The target was a FeoB-type G domain-containing protein: MKILLMGHPNVGKSVFFNRLTGANVIESNYSGTTVDYTRGYMSLEGKEVEVVDVPGTFSLDPKDKAEEVAVAMLKEAKDAYVICVIDSSKLERGLYLALQIIEEGYSVIIALNMDDVAEDKNIEIDNQKLEQILGVPVVSTIAVENIGISNVISRLKDAKPVDVEDITARGVGAA

The starting binder was an antibody Fv: VH: QVQLVQSGAEVKKPGASVKVSCKASGYLFKRRFMHWVRQAPGQGLEWMGYIYALIGATKYNEKFRGKATMTSDTSASTAYMELSSLRSDDTAVYYCARLALIPGEDEYWGQGTTVTVSS VL: DIVMTQSPSTLSASVGDRVTITCKASQDVDTFLAWYQQKPGKAPKLLISDADYLQSGVPSRFSGSGSGTEFTLTISSLQPDDFATYFCQQYLSYTFTFGQGTKLEIK

The two are predicted to dock like this:
């Protein structure tokens, strides 16, 4: 079992990764590139699970080498759980990537991460409503405060592949 | 082909309201923000806010909070922006836009709706 | 809000001239900077995203540069079709802001 941390640059993903793995981390270089990434291990239900801090990407249509590596890592790990770390103040950007990953059939959980200096208080998001629309677990986190991390871990079991047609149907009535 | 088509020009009296529509085609309407941008005569561009139909979320530029109300009808792939308690300084062209989200992405703008407020 | 300040406000130039328009952000916006062209009565048209990424269909005489707080739009050899108003816009923050505009006029 492998866990991929995915998200666009600067969403607090590296802090989130450190909260999951602690000191049990390895710096790596993606074969055939100069792109670095971090991997580590966490305990889940008494088993050691690999966690990969995937290079940041905006979409599954890469524009640079780091994004190419991120897409390649995702495709190489077809049975992985994906934690999509989203800056809650930039929801369209975060969900754009997350929906692409969901549409590819991965088991996804969304971590709505607040930066400790996050400024956008005008977006009011009901996590339960978003979870109902998307069909994947949605958990609010403040990674720098170690808030919500254990909830993400406990909800991994609920992350299952979603039928894209179901997302469309649920979204129609939610407005 | 992505296209945004706005409702026609409006002439209103002070104190009235106006609702501008923006019909989208060529993409999954509810999966993208719809932005509204104002341009007063001879002035620059002002971002007013967005609506995200997927989750029914809105964000307003504080200048337009209480003045503008953004809604959508996902079954019609149409966004709406309503201005209340119109004043003469609300006279402007109002654009809807699907702004670039990620590097290198195309943008699409409506043709603009002129709202004129005069007694 | 991130304030975007353009200079000059008005620029007079002749066909064939090289022109440069600058845009300064009140805080670091990385490369999340776009340039728009707008002609009278028309919607803005995106020319450049990511500070230097030329949009499809935009002539190669347009180029952008910069990162952080200072950005430039350059037109290497001005054509008649280029007389318009130009705006910069930051999109790092989702309280989007535009520069006040630069009007490029025929000398």
């Amino acid at each position: 079992m492998k866990i991929l941390l995915m998200g666009h640059p600067n969403v607090g993903k590296s802090v989130f990764f450190n909260r999951l793995t602690g000191a049990n981390v390895i710096e790596s270089n993606y074969s055939g590139t100069t792109v670095d990434y971090t991997r580590g291990y966490m305990s889940l239900e008494g088993k050691e699970v690999e966690v990969v801090d995937v290079p940041g990407t905006f979409s599954l249509d890469p524009k640079d080498k780091a994004e190419e590596v991120a897409v390649a890592m995702l495709k190489e790990a077809k049975d992985a759980y994906v934690i999509c770390v989203i800056d809650s103040s930039k929801l369209e950007r975060g969900l754009y990537l997350a929906l692409q990953i969901i549409e590819e059939g991965y088991s996804v959980i969304i971590a709505l991460n607040m930066d400790d200096v996050a400024e956008d208080k005008n977006i009011e998001i009901d996590n339960q409503k978003l979870e109902q629309i998307l069909g994947v677990p949605v958990v609010s986190t403040i990674a720098v405060e170690n808030i919500g991390i254990s909830n993400v871990i406990s909800r991994l079991k609920d992350a299952k592949p979603v039928d894209v047609e179901d997302i469309t149907a649920r979204g129609v009535g939610a407005a | 082909q992505v296209q945004l088509v706005q409702s026609g020009a409006e002439v209103k009296k002070p104190g009235a309201s106006v609702k501008v529509s923006c019909k989208a085609s060529g993409y999954l309407f509810k999966r993208r923000f719809m932005h509204w941008v104002r341009q007063a005569p001879g002035q620059g561009l002002e971002w007013m806010g967005y609506i995200y139909a997927l989750i029914g979320a809105t964000k307003y530029n504080e200048k337009f909070r209480g003045k503008a109300t953004m809604t959508s009808d996902t079954s019609a792939s149409t966004a709406y922006m309503e201005l209340s308690s119109l004043r003469s300084d609300d006279t402007a062209v109002y654009y809807c836009a699907r702004l670039a989200l990620i590097p290198g992405e195309d943008e699409y703008w409506g043709q603009g709706t002129t709202v004129t407020v005069s007694s | 809000d991130i304030v975007m300040t353009q200079s000059p406000s008005t620029l007079s130039a002749s066909v064939g001239d090289r022109v440069t328009i600058t845009c300064k952000a009140s805080q670091d916006v990385d490369t999340f900077l776009a340039w728009y062209q707008q002609k009278p009565g028309k919607a803005p048209k995106l020319l450049i995203s990511d500070a230097d990424y030329l949009q499809s269909g935009v002539p190669s005489r347009f180029s952008g540069s910069g990162s952080g707080t200072e950005f430039t739009l350059t037109i290497s050899s001005l054509q008649p079709d280029d007389f318009a108003t130009y705006f910069c816009q930051q999109y790092l923050s989702y309280t989007f802001t535009f520069g006040q505009g630069t009007k490029l006029e025929i000398k």

The site centred on a target helix carrying E92, R93, L95 and Y96. Around it lay loops bearing F58 and K90, a helix bearing L130 and I133, and the C-terminal helix with I167 and T168. Binder residues are marked VH or VL, target residues have no prefix, and numbering is sequential along each chain. Nothing was measured experimentally; all structures and binding effects were computed.

Round 1 scored VH L101N + VL L92F against the starting design, the first incumbent, and predicted binding was far worse. VH L101, in CDR-H3, had rested against E92, R93 and Y96, whereas VL L92, in CDR-L3, only grazed K90. The variant could not be placed reliably. A shorter, polar side chain on the central helix was the likelier culprit, though the edits were not separated.

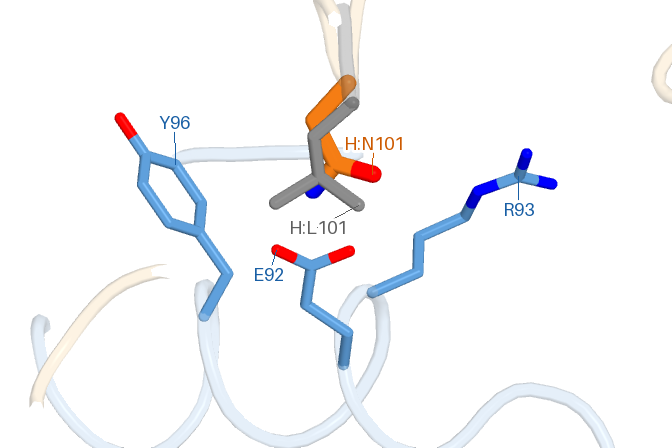
VH L101N is overlaid on the earlier pose beside E92, R93 and Y96, with the old side chain gray, the new one orange and target residues blue. Dashes in these pictures mark polar contacts in a single prediction; the description keeps to bonds found in a majority of the models.

In round 2, VH L28T pushed predicted binding sharply downward. This CDR-H1 leucine had made no consistent contact with the target, and the variant gave no trustworthy complex, so the contacts did not explain the loss.

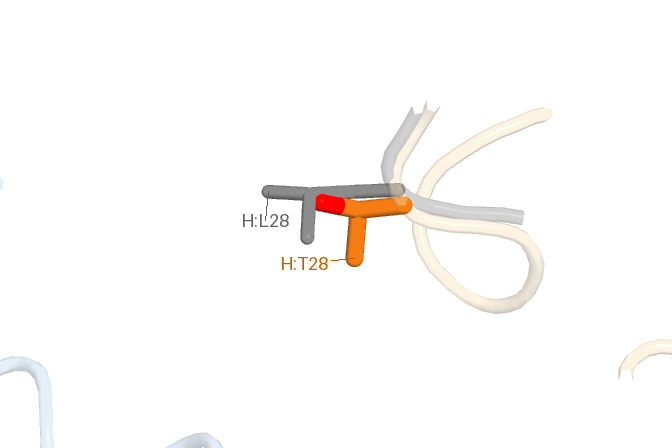
VH L28T is shown with no target residue close enough to draw.

In round 3, VH Y52K + VH T58S greatly reduced modelled binding. Within CDR-H2, VH Y52 had lain against E92 and L95, while VH T58 had no regular partner. No dependable pose emerged. Lysine might in principle have paired with E92, but it probably made a poor substitute for a ring covering L95.

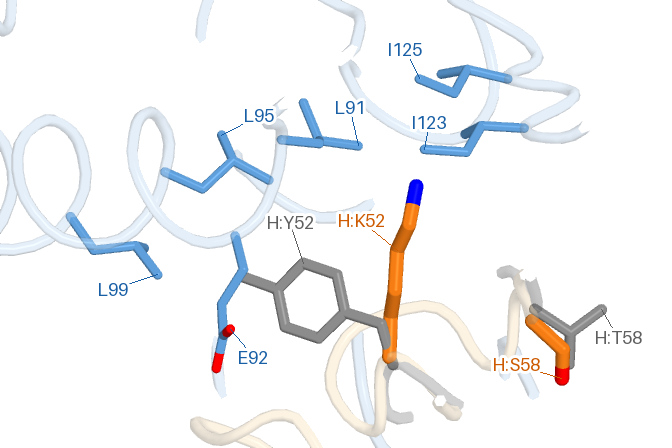
VH Y52K + VH T58S is overlaid on the earlier pose near L91, E92, L95 and L99.

Under VH P103V, in round 4, computed binding was much worse. The CDR-H3 proline had sat against F58, and with valine the binder's placement became uncertain. Since valine is also nonpolar, the loss suggested that the proline's ring shape or its restraint of the backbone mattered.

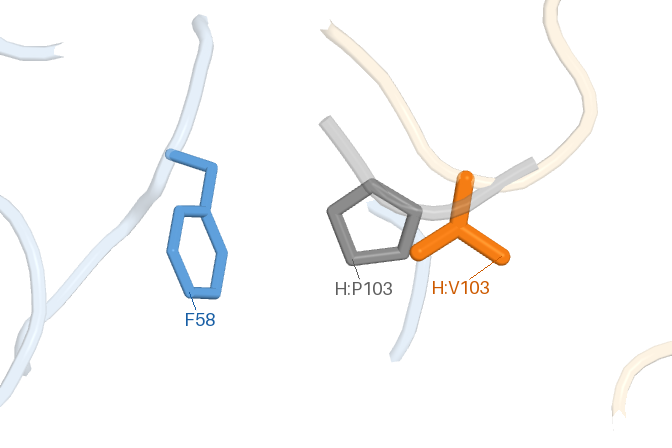
VH P103V is overlaid on the earlier pose beside F58.

For VH Y52H + VH L101K, in round 5, predicted binding was far lower. The original pair had together covered E92, R93, L95 and Y96, and the variant found no convincing orientation. Both replacements were more polar, and the lysine may also have been repelled by R93.

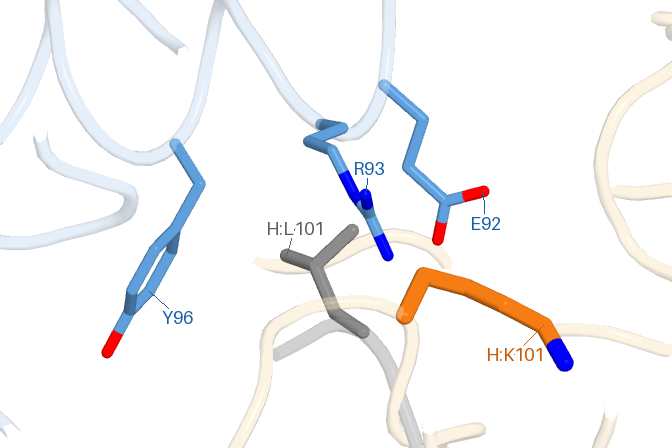
VH L101K is shown with E92, R93 and Y96.

In round 6, VH K30V seemed to help in the prediction, and it became the incumbent. The CDR-H1 lysine had hydrogen-bonded to the backbone of T168. Valine merely brushed G171, but VH I55 in CDR-H2 gained packing against L130. Removing a long, charged side chain may have let the neighbouring loops settle onto nonpolar surface, outweighing the lost bond.

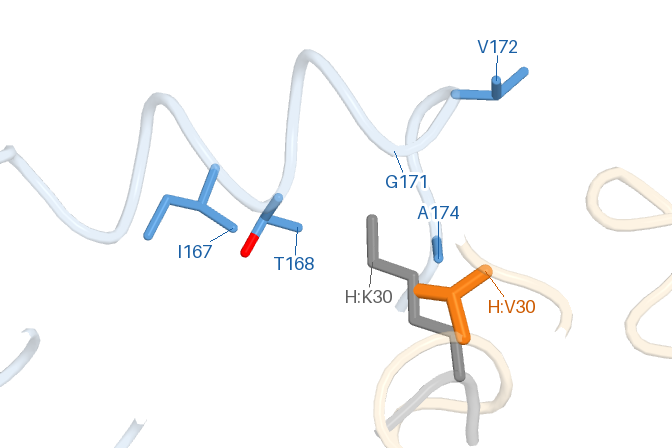
VH K30V is shown near I167, T168, G171 and V172.

Round 7 compared VL F32L with the new incumbent, and its modelled binding was judged worse. The CDR-L1 phenylalanine had leaned on F58. Leucine made only glancing contact with K90 and R93, and the binder shifted. It apparently gave up the aromatic packing while offering those two basic residues little in return.

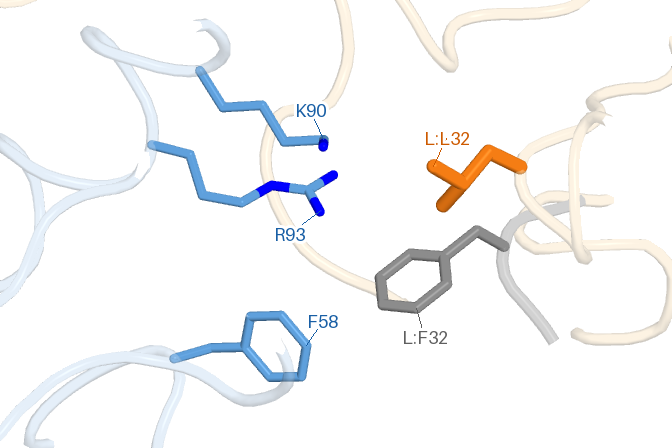
VL F32L is shown with F58, K90 and R93.

In round 8, VH Y27V + VH Y52F drove predicted binding steeply down. VH Y27 in CDR-H1 had no lasting target contact, VH Y52 had covered L95, and the variant yielded no reliable complex. Phenylalanine kept the ring, so either the missing hydroxyl mattered or VH Y27 had been supporting its own loop; the result could not distinguish these or exclude both.

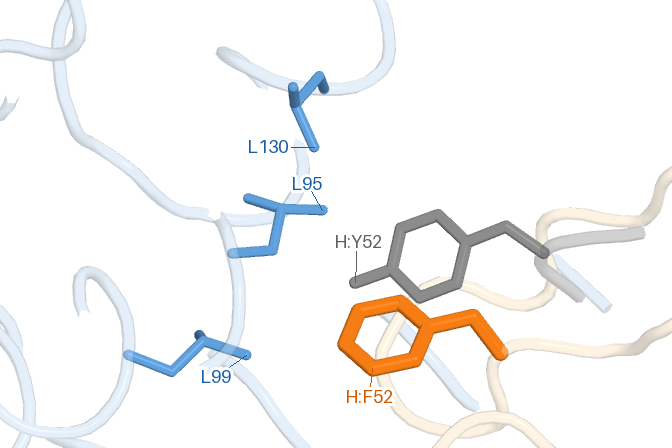
VH Y52F is shown with L95, L99 and L130.

In round 9, VH L101H + VH I102F severely reduced expected binding. In the incumbent's CDR-H3, VH L101 met E92 and Y96, and VH I102 met F58 and Y96. The variant had no well-defined pose. Two rigid rings were probably hard to fit where branched aliphatic side chains had been.

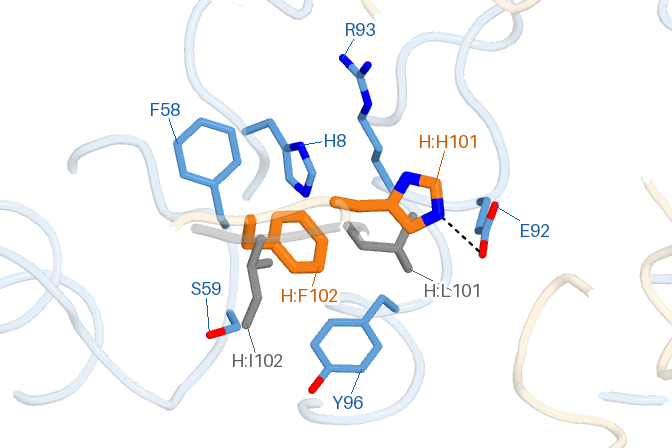
VH L101H + VH I102F is shown near F58, E92, R93 and Y96.

Under VH L28T + VL F32D, in round 10, predicted binding was essentially unaffected, and the incumbent stayed. VH T28 lost the leucine's faint contact with A174, while VL D32 exchanged packing on F58 for a salt bridge to K90. The binder moved, bringing VH I55 onto I133 and framework residue VH T74 onto V172. Gains and losses may have cancelled. The severe penalty seen with VH L28T in round 2 did not recur in this setting.

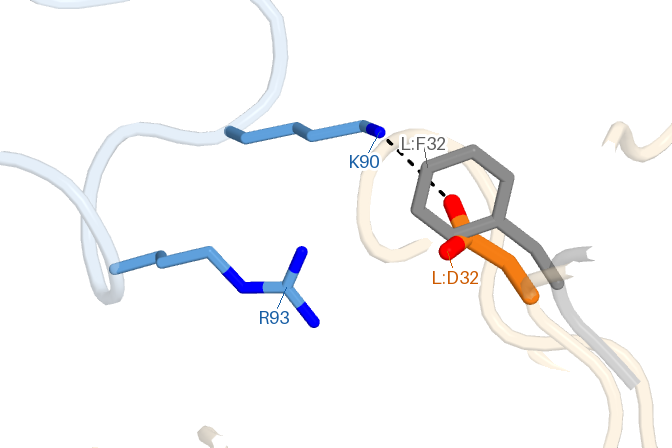
VL F32D is shown beside K90 and R93, with the old binder overlaid on the new pose.

For VH I102V, in round 11, computed binding was much lower. The isoleucine had contacted both F58 and Y96, and trimming a single carbon left the binder without a credible placement. That pointed to a close fit requiring the isoleucine's full reach.

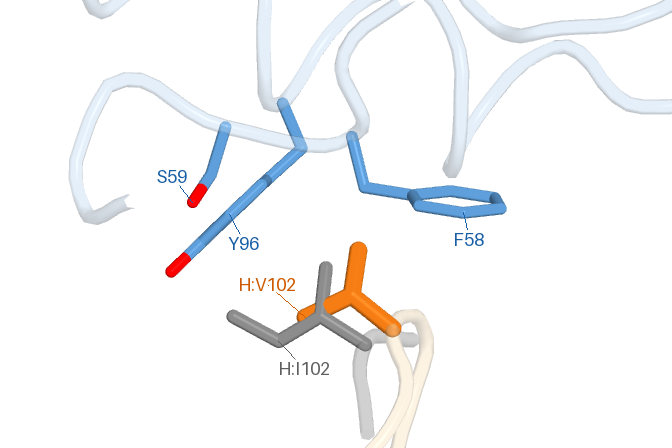
VH I102V is shown with F58, S59 and Y96.

In round 12, VH L28I + VL Y53F seemed to do next to nothing to predicted binding and was not kept. The light contact at VH position 28 moved from A174 to T168, VL position 53 in CDR-L2 lost its marginal touch on K63, and VH T74 picked up A175. These conservative swaps at the rim presumably had little at stake.

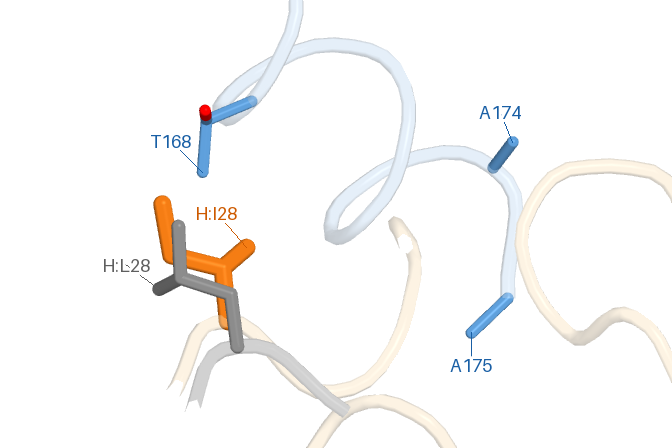
VH L28I is shown with T168, A174 and A175.

Round 13 scored VH L28T + VH R31L against the incumbent; predicted binding was better, and both edits were carried forward. VH R31 in CDR-H1 had formed a salt bridge with E103, whereas leucine lightly touched L99, V164, I167 and T168. VH position 28 went from skimming A174 to packing against T168. VH V30 also settled onto T168, VH F33 onto L95 and VH T74 onto A175. Leucine plausibly suited this largely nonpolar patch better than arginine, but it was never tested alone, so the credit belonged to the pair.

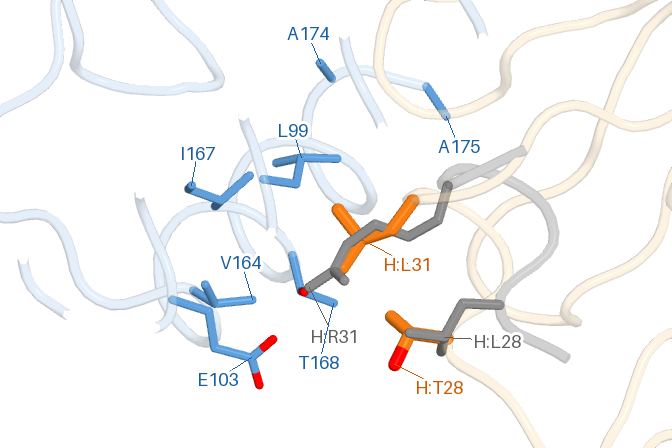
VH L28T + VH R31L is shown near L99, E103, V164, I167 and T168.

In round 14, VL F32D + VL L92S pushed modelled binding upward and became the incumbent. VL F32 had lain against F58 and R93; aspartate instead formed a salt bridge with R93. VL L92 had contacted K90 and made a backbone hydrogen bond to R93, while serine made one to K90. Nearby, VL Y91 gained packing against R93, and VL Y94 against N122 and I123. Smaller polar residues probably complemented this basic patch and let CDR-L3 approach. VL F32D had brought no net gain in the round 10 pairing, so its value may have depended on its company.

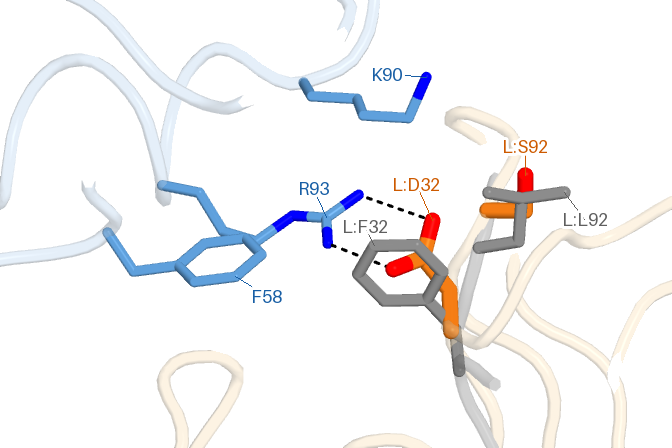
VL F32D + VL L92S is shown with F58, K90 and R93.

In round 15, VH F33H greatly reduced predicted binding and was dropped. The CDR-H1 phenylalanine had spanned L91, E92 and L95. Histidine engaged only E92, through packing and both side-chain and backbone hydrogen bonds. VH R32 gained a salt bridge to E92, VH Y52 moved from L95 to E92, and VH L31 pressed against L99. However, VH H35 lost its hydrogen bond to E92 and VH L54 left I167. The new polar bonds apparently could not repay the lost hydrophobic coverage.

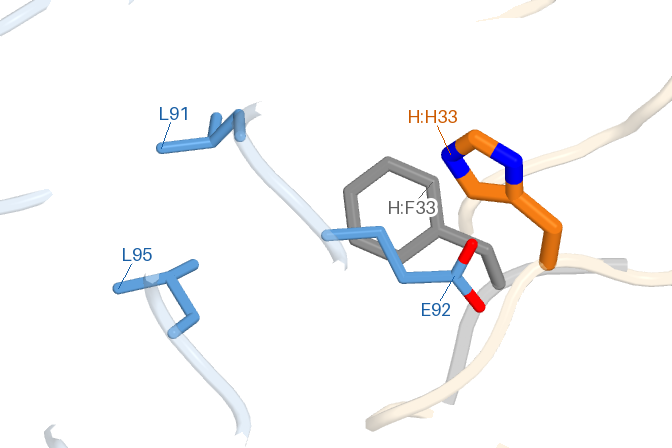
VH F33H is shown with L91, E92 and L95.

The best design overall came from round 14, carried VH L28T + VH K30V + VH R31L + VL F32D + VL L92S, and was predicted to bind far better than the start: VH: QVQLVQSGAEVKKPGASVKVSCKASGYTFVLRFMHWVRQAPGQGLEWMGYIYALIGATKYNEKFRGKATMTSDTSASTAYMELSSLRSDDTAVYYCARLALIPGEDEYWGQGTTVTVSS VL: DIVMTQSPSTLSASVGDRVTITCKASQDVDTDLAWYQQKPGKAPKLLISDADYLQSGVPSRFSGSGSGTEFTLTISSLQPDDFATYFCQQYSSYTFTFGQGTKLEIK

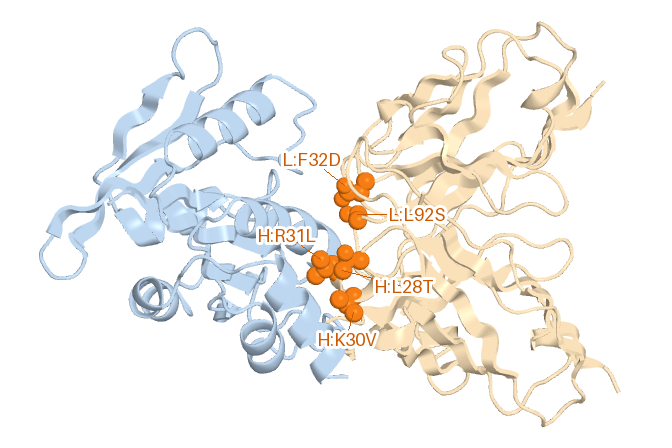
The whole final complex is shown with the target pale blue, the binder pale orange and the side chains that differ from the start as orange spheres.

Taken together, the predictions favored a closely fitted hydrophobic core. In the confidently modelled final complex, VH L101, VH I102 and VH P103 covered F58, E92, R93 and Y96. The aromatic VH F33 and VH Y52 lay over L95, VH H35 hydrogen-bonded to E92, and the aliphatic VH L54 and VH I55 extended the packing to L130, I133 and I167. Facing the C-terminal helix, the preference was for uncharged threonine, valine and leucine together at VH positions 28, 30 and 31. Facing K90 and R93, it was for acidic VL D32 paired with small VL S92, supported by VL Y91 and VL Y94.

The predictions disfavored shortening VH I102, replacing VH P103 with valine, putting leucine at VL position 32, or trading the VH F33 ring for extra hydrogen bonds. Every variant that altered VH Y52 or VH L101 also fared badly, although each carried a second edit. VH L28T was favored only in combination, having been strongly penalized alone in the starting design.